Engineer: The target is the transcription repressor NadR from Synergistota.

Target sequence: MGREERLNGLLEALESSEEPLSGGALAERLGVSRQAIVQDVATLRGRGVPVVAMSRGYRVDRSQDRPRRVMAVCHQAEQLYDELDLIVSLGGRVVDVFIDHPIYGEIRGNVDVSTGEEVRRFMTLMETTGRRPLLGLSGGFHLHTVEADSEELLDGIEEGLRQSGFLARF

Starting nanobody, numbered sequentially along the chain: EVQLVESGGGLVQPGRSLTLSCAASGFTIDYASMGWYRQAPGKQRELVAAINLGGTTYADSVKGRFTISRDNAKNSIYLQMNSLRPEDTALYYCARIYGASPNSVTVWGQGTQVTVSS

Modelled complex:
């Protein structure tokens, strides 16, 4: 299988799936190593394909230029579920999380949750792996890229975060 | 549909105990911030107790007498009320809390009446 044929197969697999596909599943499906999948994803990204790598695997971002806004929040780690659940309940998609670390600069992780069930699964993964959220590295301050169908929805999400006391003040 | 259903209210004598229950449906309480509020006649609704992953919080007027707890298997929270006083008489509400601000409650139960009287 030539490299271009493999890249096309990878893209087709990602575009046809509603769920993220693990690196292992993609490697098995395409008959290559997991390292080859990482390289092939990077090649697709270099060509402008919006491939997102996350804890559950890879997906293509199906957003059709929907509005996005970066929202700065501050809260205790114990309120992470409440914050994420509020955003998605108001129609938002939480794309990512990032902090401005004083030594390492921007540290960013993909989140990609849009529903209460997806938020719950995200929390369960964090609990079962024993990993801590990024906000712990910054005293509770962190940022999200939030996506929604309209600017009006983004306004409502930001207002909801403010009313709940989650929005950061500088 | 998110719903909160309270039970366990009633008429009790001063110094006695009651346990209130709140069954949640439409979401899993495991990670959620939840609380009990109360509203006495002619007064504003006030926070009594709250629980999240980090622990519990109590109003000063109930510290040492009331205990909030949760049972994730039953998707329920409880309020154990000991040493009840006439001033504890109120309609007690279960609430889903999103943050610390007064405007952060988005789901309320119907309430259960607690009356403490001789």
């Amino acid at each position: 299988m030539g490299r271009e044929e493999r890249l096309n197969g990878l893209l087709e697999a990602l575009e046809s799936s509603e769920e993220p596909l693990s690196g292992g599943a993609l490697a098995e499906r395409l008959g290559v190593s997991r390292q080859a999948i990482v390289q092939d994803v990077a090649t697709l990204r270099g060509r402008g394909v919006p491939v997102v790598a996350m804890s559950r695997g890879y997906r293509v971002d199906r957003s059709q230029d929907r509005p996005r806004r970066v929202m700065a929040v501050c809260h205790q780690a114990e309120q992470l579920y409440d914050e994420l659940d509020l955003i998605v309940s108001l129609g938002g998609r939480v794309v990512d999380v990032f902090i401005d670390h004083p030594i390492y600069g921007e540290i960013r992780g993909n989140v990609d949750v849009s529903t209460g069930e997806e938020v719950r699964r995200f929390m369960t993964l964090m609990e079962t792996t024993g990993r801590r959220p990024l906000l712990g590295l910054s005293g509770g301050f962190h940022l999200h890229t939030v996506e929604a169908d309209s600017e009006e929805l983004l306004d409502g999400i930001e207002e909801g975060l403010r009313q709940s006391g989650f929005l950061a003040r500088f | 549909e998110v719903q909160l259903v309270e039970s366990g209210g009633g008429l009790v004598q001063p110094g006695r105990s009651l346990t209130l229950s709140c069954a949640a449906s439409g979401f899993t309480i495991d990670y959620a911030s939840m609380g009990w509020y109360r509203q006495a006649p002619g007064k504003q609704r006030e926070l009594v107790a709250a629980i999240n992953l980090g622990g519990t919080t109590y109003a000063d007027s109930v510290k040492g007498r009331f205990t909030i707890s949760r049972d994730n298997a039953k998707n329920s929270i409880y309020l154990q009320m000991n040493s009840l006083r006439p001033e504890d008489t109120a309609l007690y509400y279960c609430a889903r809390i999103y943050g610390a601000s007064p405007n952060s409650v988005t789901v309320w139960g119907q309430g259960t009446q607690v009356t403490v009287s001789s």

Analyst: All the structures and binding outcomes discussed here are computed, and none is measured.

Engineer: The first round makes Y98V in the binder's CDR3. What happens?

Analyst: It is predicted to weaken binding, so the starting design remains the incumbent. Y98 lies against the target's D82, D85 and L86 and hydrogen-bonds to D85. Valine gains contact with target F166 and a backbone hydrogen bond to S164, but no longer reaches D85, and binder S104 comes away from S164. Tyrosine's reach probably matters here.

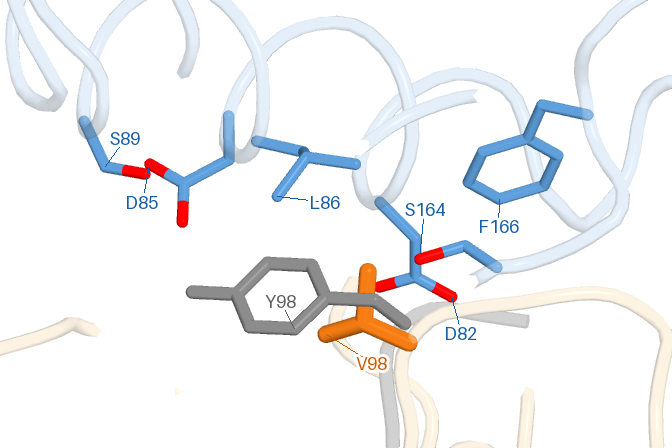
Y98V, with the old side chain gray, the new one orange, and target D82, D85, L86, S89, S164 and F166 blue. Here and below, any dashes link polar atoms that lie close in one sampled model; a bond that most other predictions lack is treated as absent in the text.

Engineer: What about L53D in CDR2?

Analyst: That underperforms in silico and is dropped. Leucine rests against target E78, whereas aspartate hardly meets it. Repulsion between the two negative charges is a plausible cause.

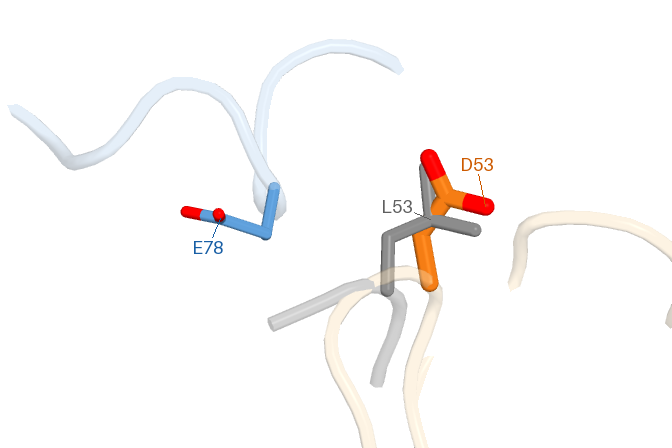
L53D beside target E78.

Engineer: And S33G in CDR1 together with L53D?

Analyst: The modelled interface deteriorates sharply, leaving no reliable placement for the binder. In the incumbent, S33 hydrogen-bonds to target D82 through both backbone and side chain. L53D alone does less harm, so losing the serine hydroxyl, or loosening the loop with glycine, probably adds to the damage.

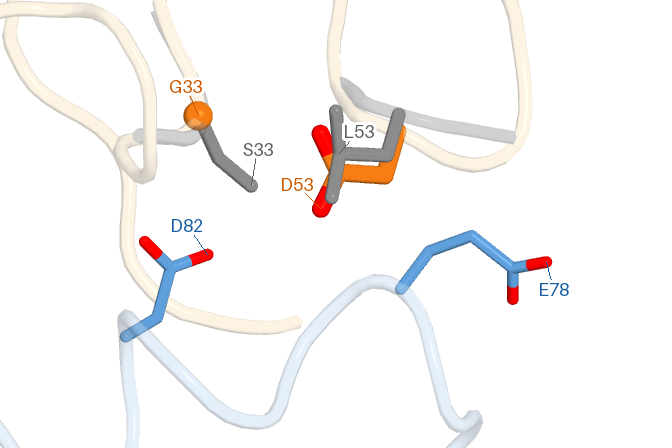
S33G and L53D laid onto the incumbent's pose, with target E78 and D82.

Engineer: How does A100P in CDR3 fare?

Analyst: It is predicted to strengthen binding and becomes the incumbent. Alanine only grazes target Q79 and S164, while proline settles against the target loop residues G165 and F166. Binder S101 also gains a backbone-to-backbone hydrogen bond with S164. The ring may supply nonpolar surface while holding CDR3 in a suitable shape.

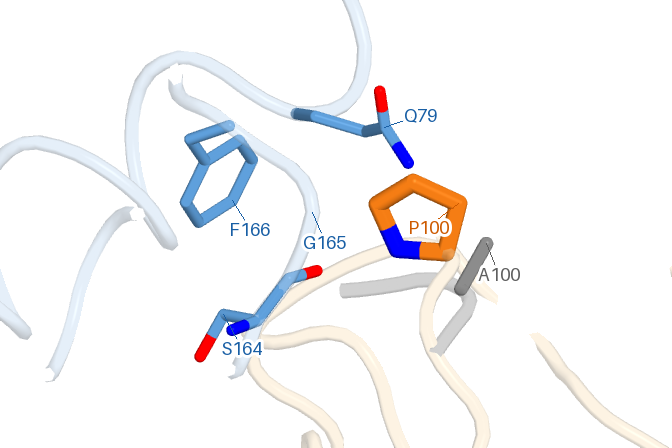
A100P with target Q79, S164, G165 and F166.

Engineer: With P100 carried forward, what does A32W in CDR1 do?

Analyst: It underperforms badly in silico. The alanine methyl sits against target Y81, and with tryptophan the prediction finds no dependable binding arrangement. There is probably too little room for an indole ring.

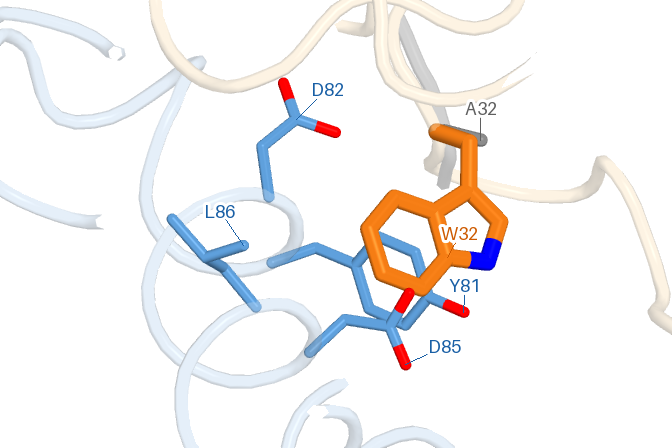
A32W laid onto the incumbent's pose, with target Y81, D82, D85 and L86.

Engineer: What comes of I97E in CDR3?

Analyst: Binding is predicted to weaken greatly, and the binder's position becomes uncertain. I97 only brushes target D82, so direct contacts don't explain the loss. Isoleucine may support the loop's fold, or an added negative charge may be unwelcome near this acidic surface.

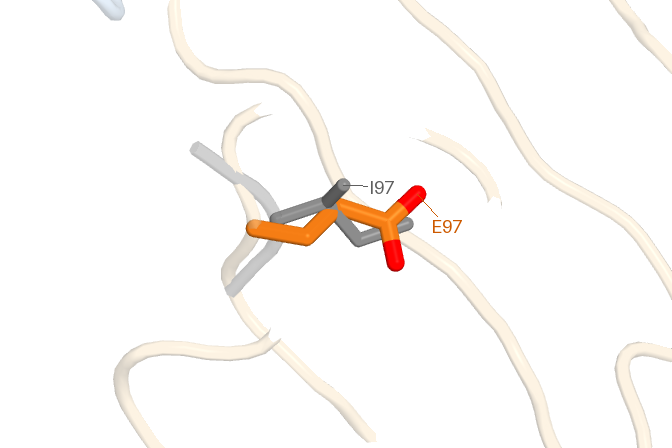
I97E laid onto the incumbent's pose, with no target residue close enough to draw.

Engineer: And Y31S in CDR1?

Analyst: The modelled interface deteriorates severely. Y31 lays its ring against the target's helical residues Y81, M123 and E127 and hydrogen-bonds to T124 and E127. With serine, no convincing complex emerges, presumably because such a short side chain cannot cover that patch.

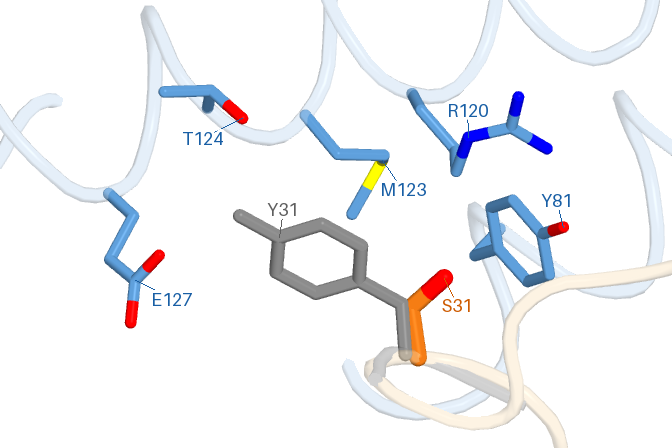
Y31S laid onto the incumbent's pose, with target Y81, R120, M123, T124 and E127.

Engineer: What if Y31F comes with S101N in CDR3?

Analyst: The pair underperforms in silico. Phenylalanine keeps the ring contacts but gives up the hydrogen bonds to target T124 and E127. N101 preserves serine's bonds to the backbone of target Q163 and S164, yet loses its snug fit against S164. Elsewhere, binder P100 gains contact with target Q79, and binder Y98 stops packing against D85. This round alone cannot apportion the loss.

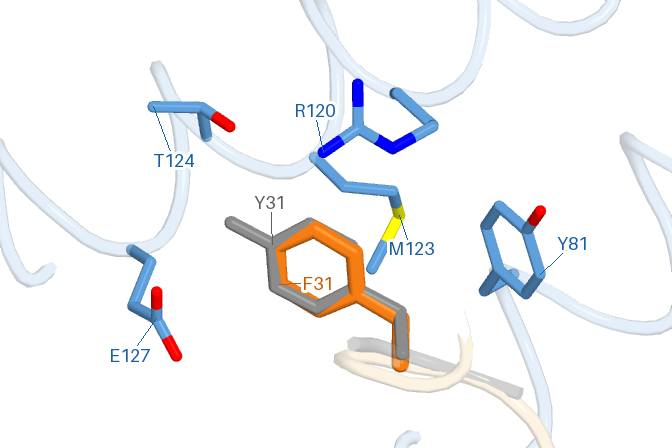
Y31F with target Y81, R120, M123, T124 and E127.

Engineer: How about S33I with G54K in CDR2?

Analyst: Together they are predicted to weaken binding drastically, with no trustworthy docked arrangement. Isoleucine lacks the hydroxyl that S33 offers target D82, and lysine adds bulk where glycine scarcely touches target E78. Either mutation, or both, could be responsible.

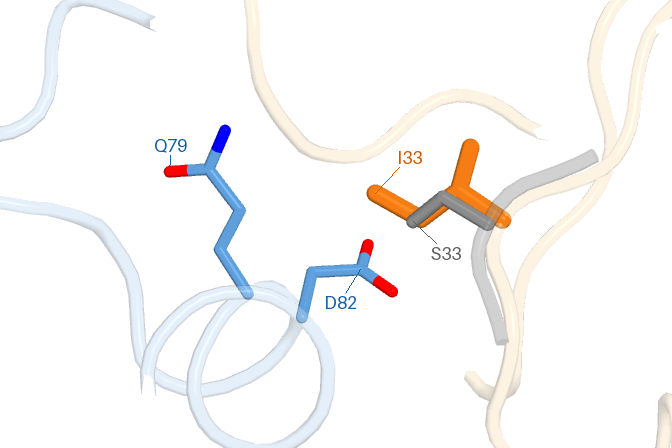
S33I with target Q79 and D82.

Engineer: What does A32V do?

Analyst: It underperforms by a wide margin in silico. Alanine's fit against target Y81 gives way to a complex that cannot be placed with confidence. Since valine and tryptophan both do this, position 32 appears to need a very small side chain.

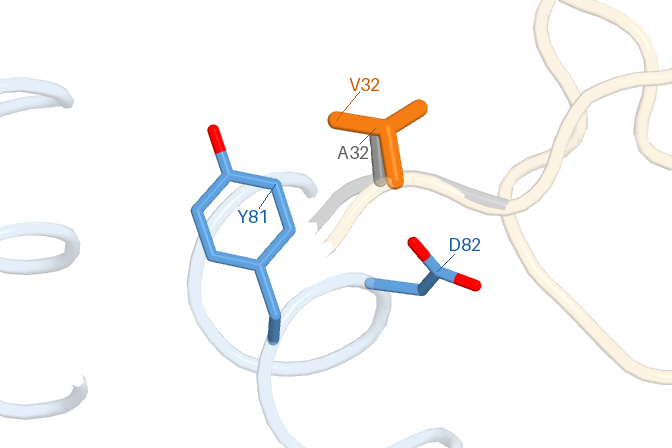
A32V with target Y81 and D82.

Engineer: And Y31F by itself?

Analyst: Predicted binding is essentially unchanged, and the incumbent keeps tyrosine. F31 still meets target Y81 and M123, trades E127 for R120, and loses the hydrogen bonds. The ring therefore seems more important than the hydroxyl, which points to S101N as the likely liability in the earlier pair.

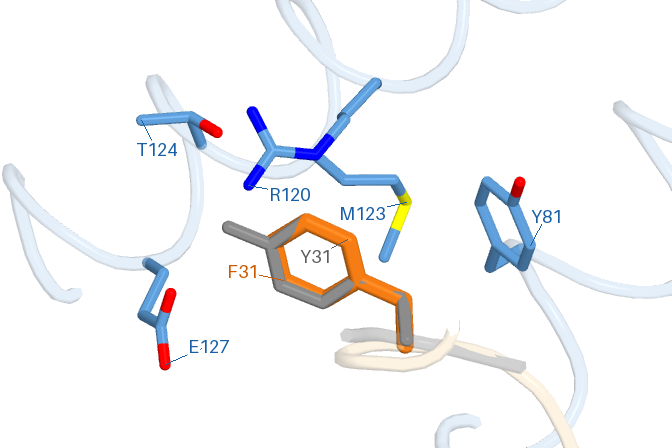
Y31F among target Y81, R120, M123, T124 and E127.

Engineer: What about Y31F with N103T in CDR3?

Analyst: The modelled interface deteriorates. F31 now rests only on target Y81 and M123, while T103 hydrogen-bonds to the backbone of target Q163, which asparagine hardly reaches. As Y31F alone is neutral, N103T or the combination seems responsible, although the new bond gives no obvious reason why.

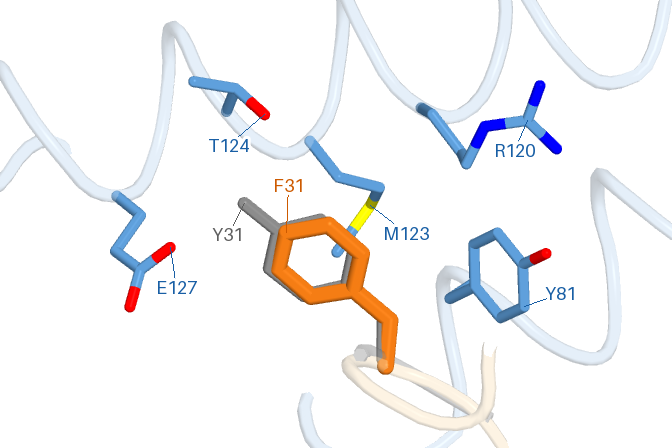
Y31F near target Y81, R120, M123, T124 and E127.

Engineer: How do S101Q and S104N, both in CDR3, perform?

Analyst: They underperform heavily in silico. N104 stays against target S164 and adds a bond to its backbone, but Q101 loses serine's hold on Q163 and S164. Binder G99 gains a backbone bond to target Q79, while binder R96 loses its salt bridge to D82 and Y98 its packing against D85. The larger side chains may displace the loop, though their effects aren't separated.

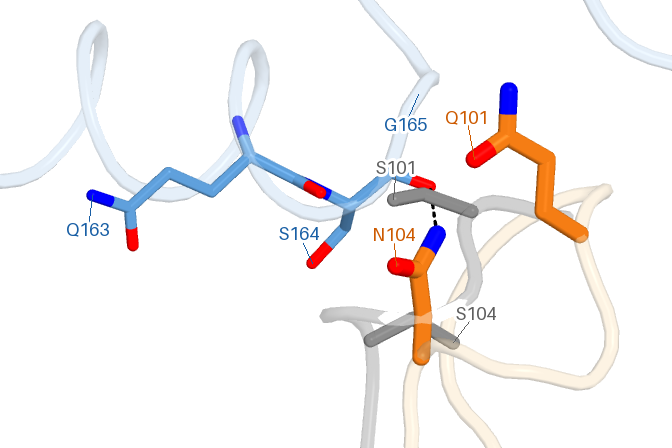
S101Q and S104N with target Q163, S164 and G165.

Engineer: And S104A?

Analyst: This mutation outperforms the incumbent in silico and is carried forward. Alanine sits against target S164 as serine does, and the contact changes lie around it. Binder Y98 and N103 gain backbone hydrogen bonds to target S164 and Q163 respectively, and P100 meets target Q79, although Y98 stops packing against D82. A small methyl group may let the loop settle more closely.

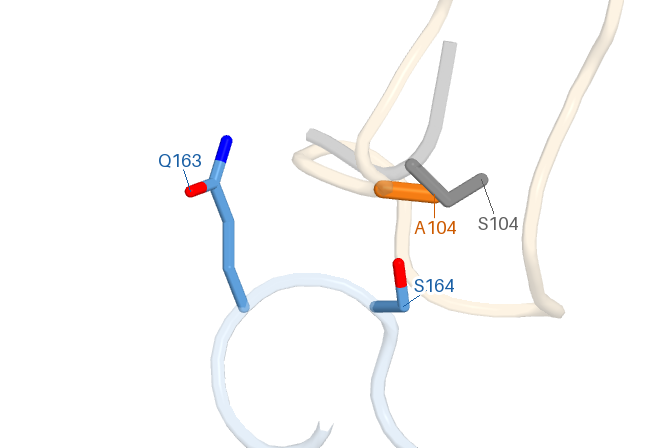
S104A with target Q163 and S164.

Engineer: What happens with L53K in CDR2 plus V105I in CDR3?

Analyst: The modelled interface improves, and both join the incumbent. K53 exchanges leucine's contact with target E78 for a salt bridge to target E127, and binder Y31 gains contact with R120. I105 retains valine's contacts with target L86, G160 and Q163 and its backbone bond to S164. A preference for positive charge at 53 would fit the aspartate result, but isoleucine may also fill its space better, so neither gets sole credit.

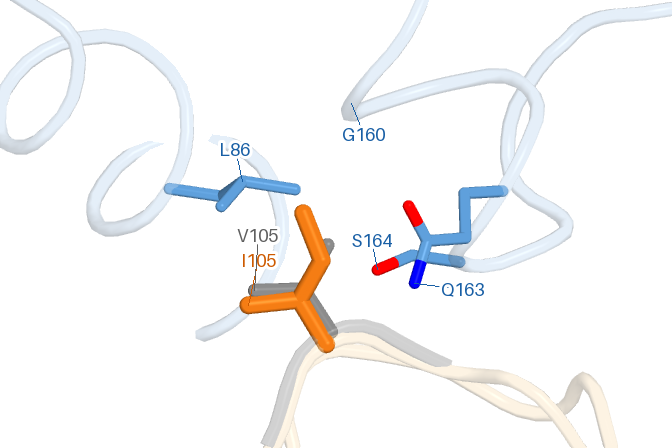
V105I with target L86, G160, Q163 and S164.

Engineer: What does G99Y in CDR3 do?

Analyst: It is predicted to weaken binding substantially. Glycine only skims target S164 and F166, whereas tyrosine leans on target Q79. Binder Y98 regains its packing against D82 and its bond to D85, but loses its backbone bond to S164. Binder P100 also leaves Q79, and S101 loses its bond to Q163. The loop may depend on glycine's small size or backbone freedom.

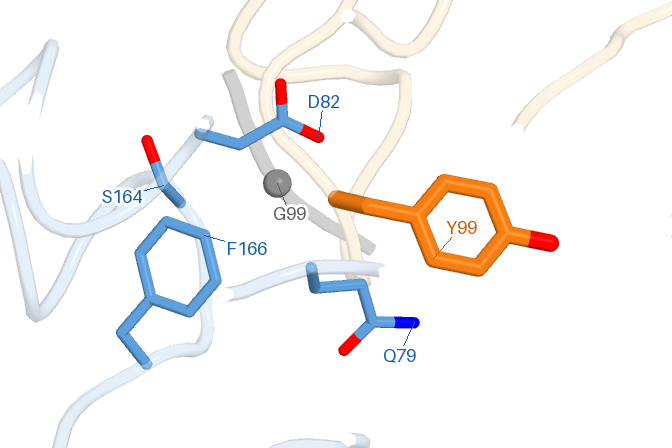
G99Y with target Q79, D82, S164 and F166.

Engineer: And N103L?

Analyst: The modelled interface deteriorates, so asparagine stays. N103's backbone hydrogen bond to target Q163 disappears, leaving leucine in only marginal contact. Given the threonine result too, asparagine may help shape this turn.

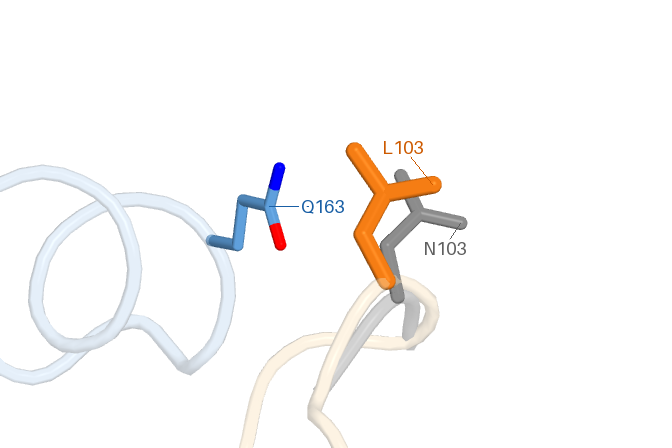
N103L beside target Q163.

Engineer: How does S33T compare?

Analyst: It performs about the same in silico, and serine is retained. Threonine preserves the backbone and side-chain hydrogen bonds to target D82, while binder Y98 gains a bond to target D85. Keeping a hydroxyl on a small side chain probably explains the tolerance.

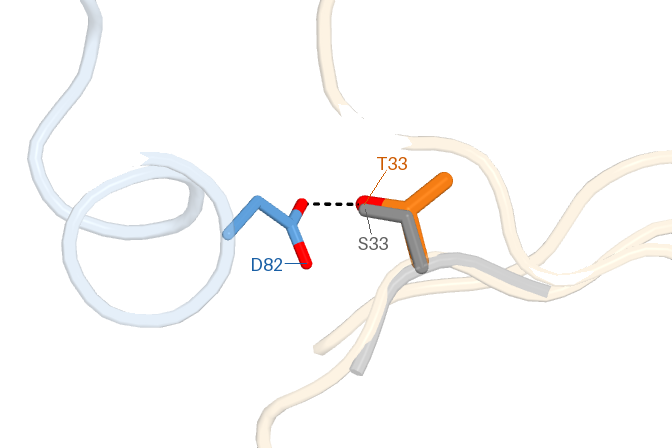
S33T beside target D82.

Engineer: Which design comes out best overall?

Analyst: The one carrying L53K, A100P, S104A and V105I. It far outperforms the start in silico, and its interface is predicted with confidence.

Final sequence: EVQLVESGGGLVQPGRSLTLSCAASGFTIDYASMGWYRQAPGKQRELVAAINKGGTTYADSVKGRFTISRDNAKNSIYLQMNSLRPEDTALYYCARIYGPSPNAITVWGQGTQVTVSS

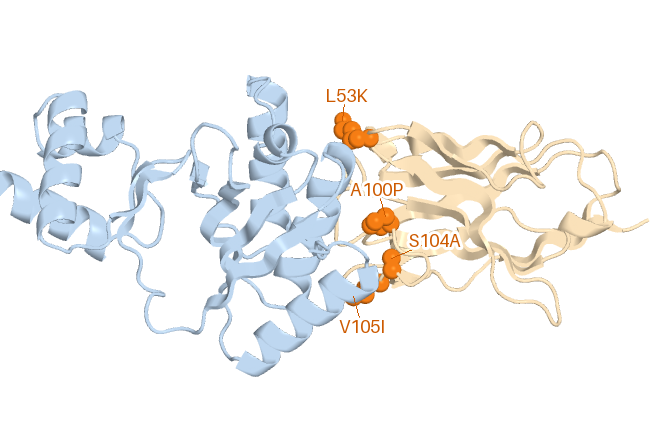
The final complex, with the target pale blue, the binder pale orange, and L53K, A100P, S104A and V105I as orange spheres.

Engineer: What does this target want from a binder?

Analyst: In CDR1, the predictions favor an aromatic ring at 31 against target Y81 and M123, alanine at 32, and serine or threonine at 33 to bond with D82. Positive charges complement the acidic helices, with binder R96 bridging to D82 and D85, and K53 to E127, though K53 is only assessed alongside I105.

In CDR3, they favor tyrosine at 98 across target D85 and L86, proline at 100 against G165 and F166, and a branched nonpolar residue at 105 against L86 and G160. Binder G99, S101, N103 and A104 appear to maintain a compact loop that hydrogen-bonds to target Q163 and S164. The predictions argue against extra bulk at 32, 99 or 101, acidic residues at 53 or 97, leucine at 103, and removing the ring at 31 or 98.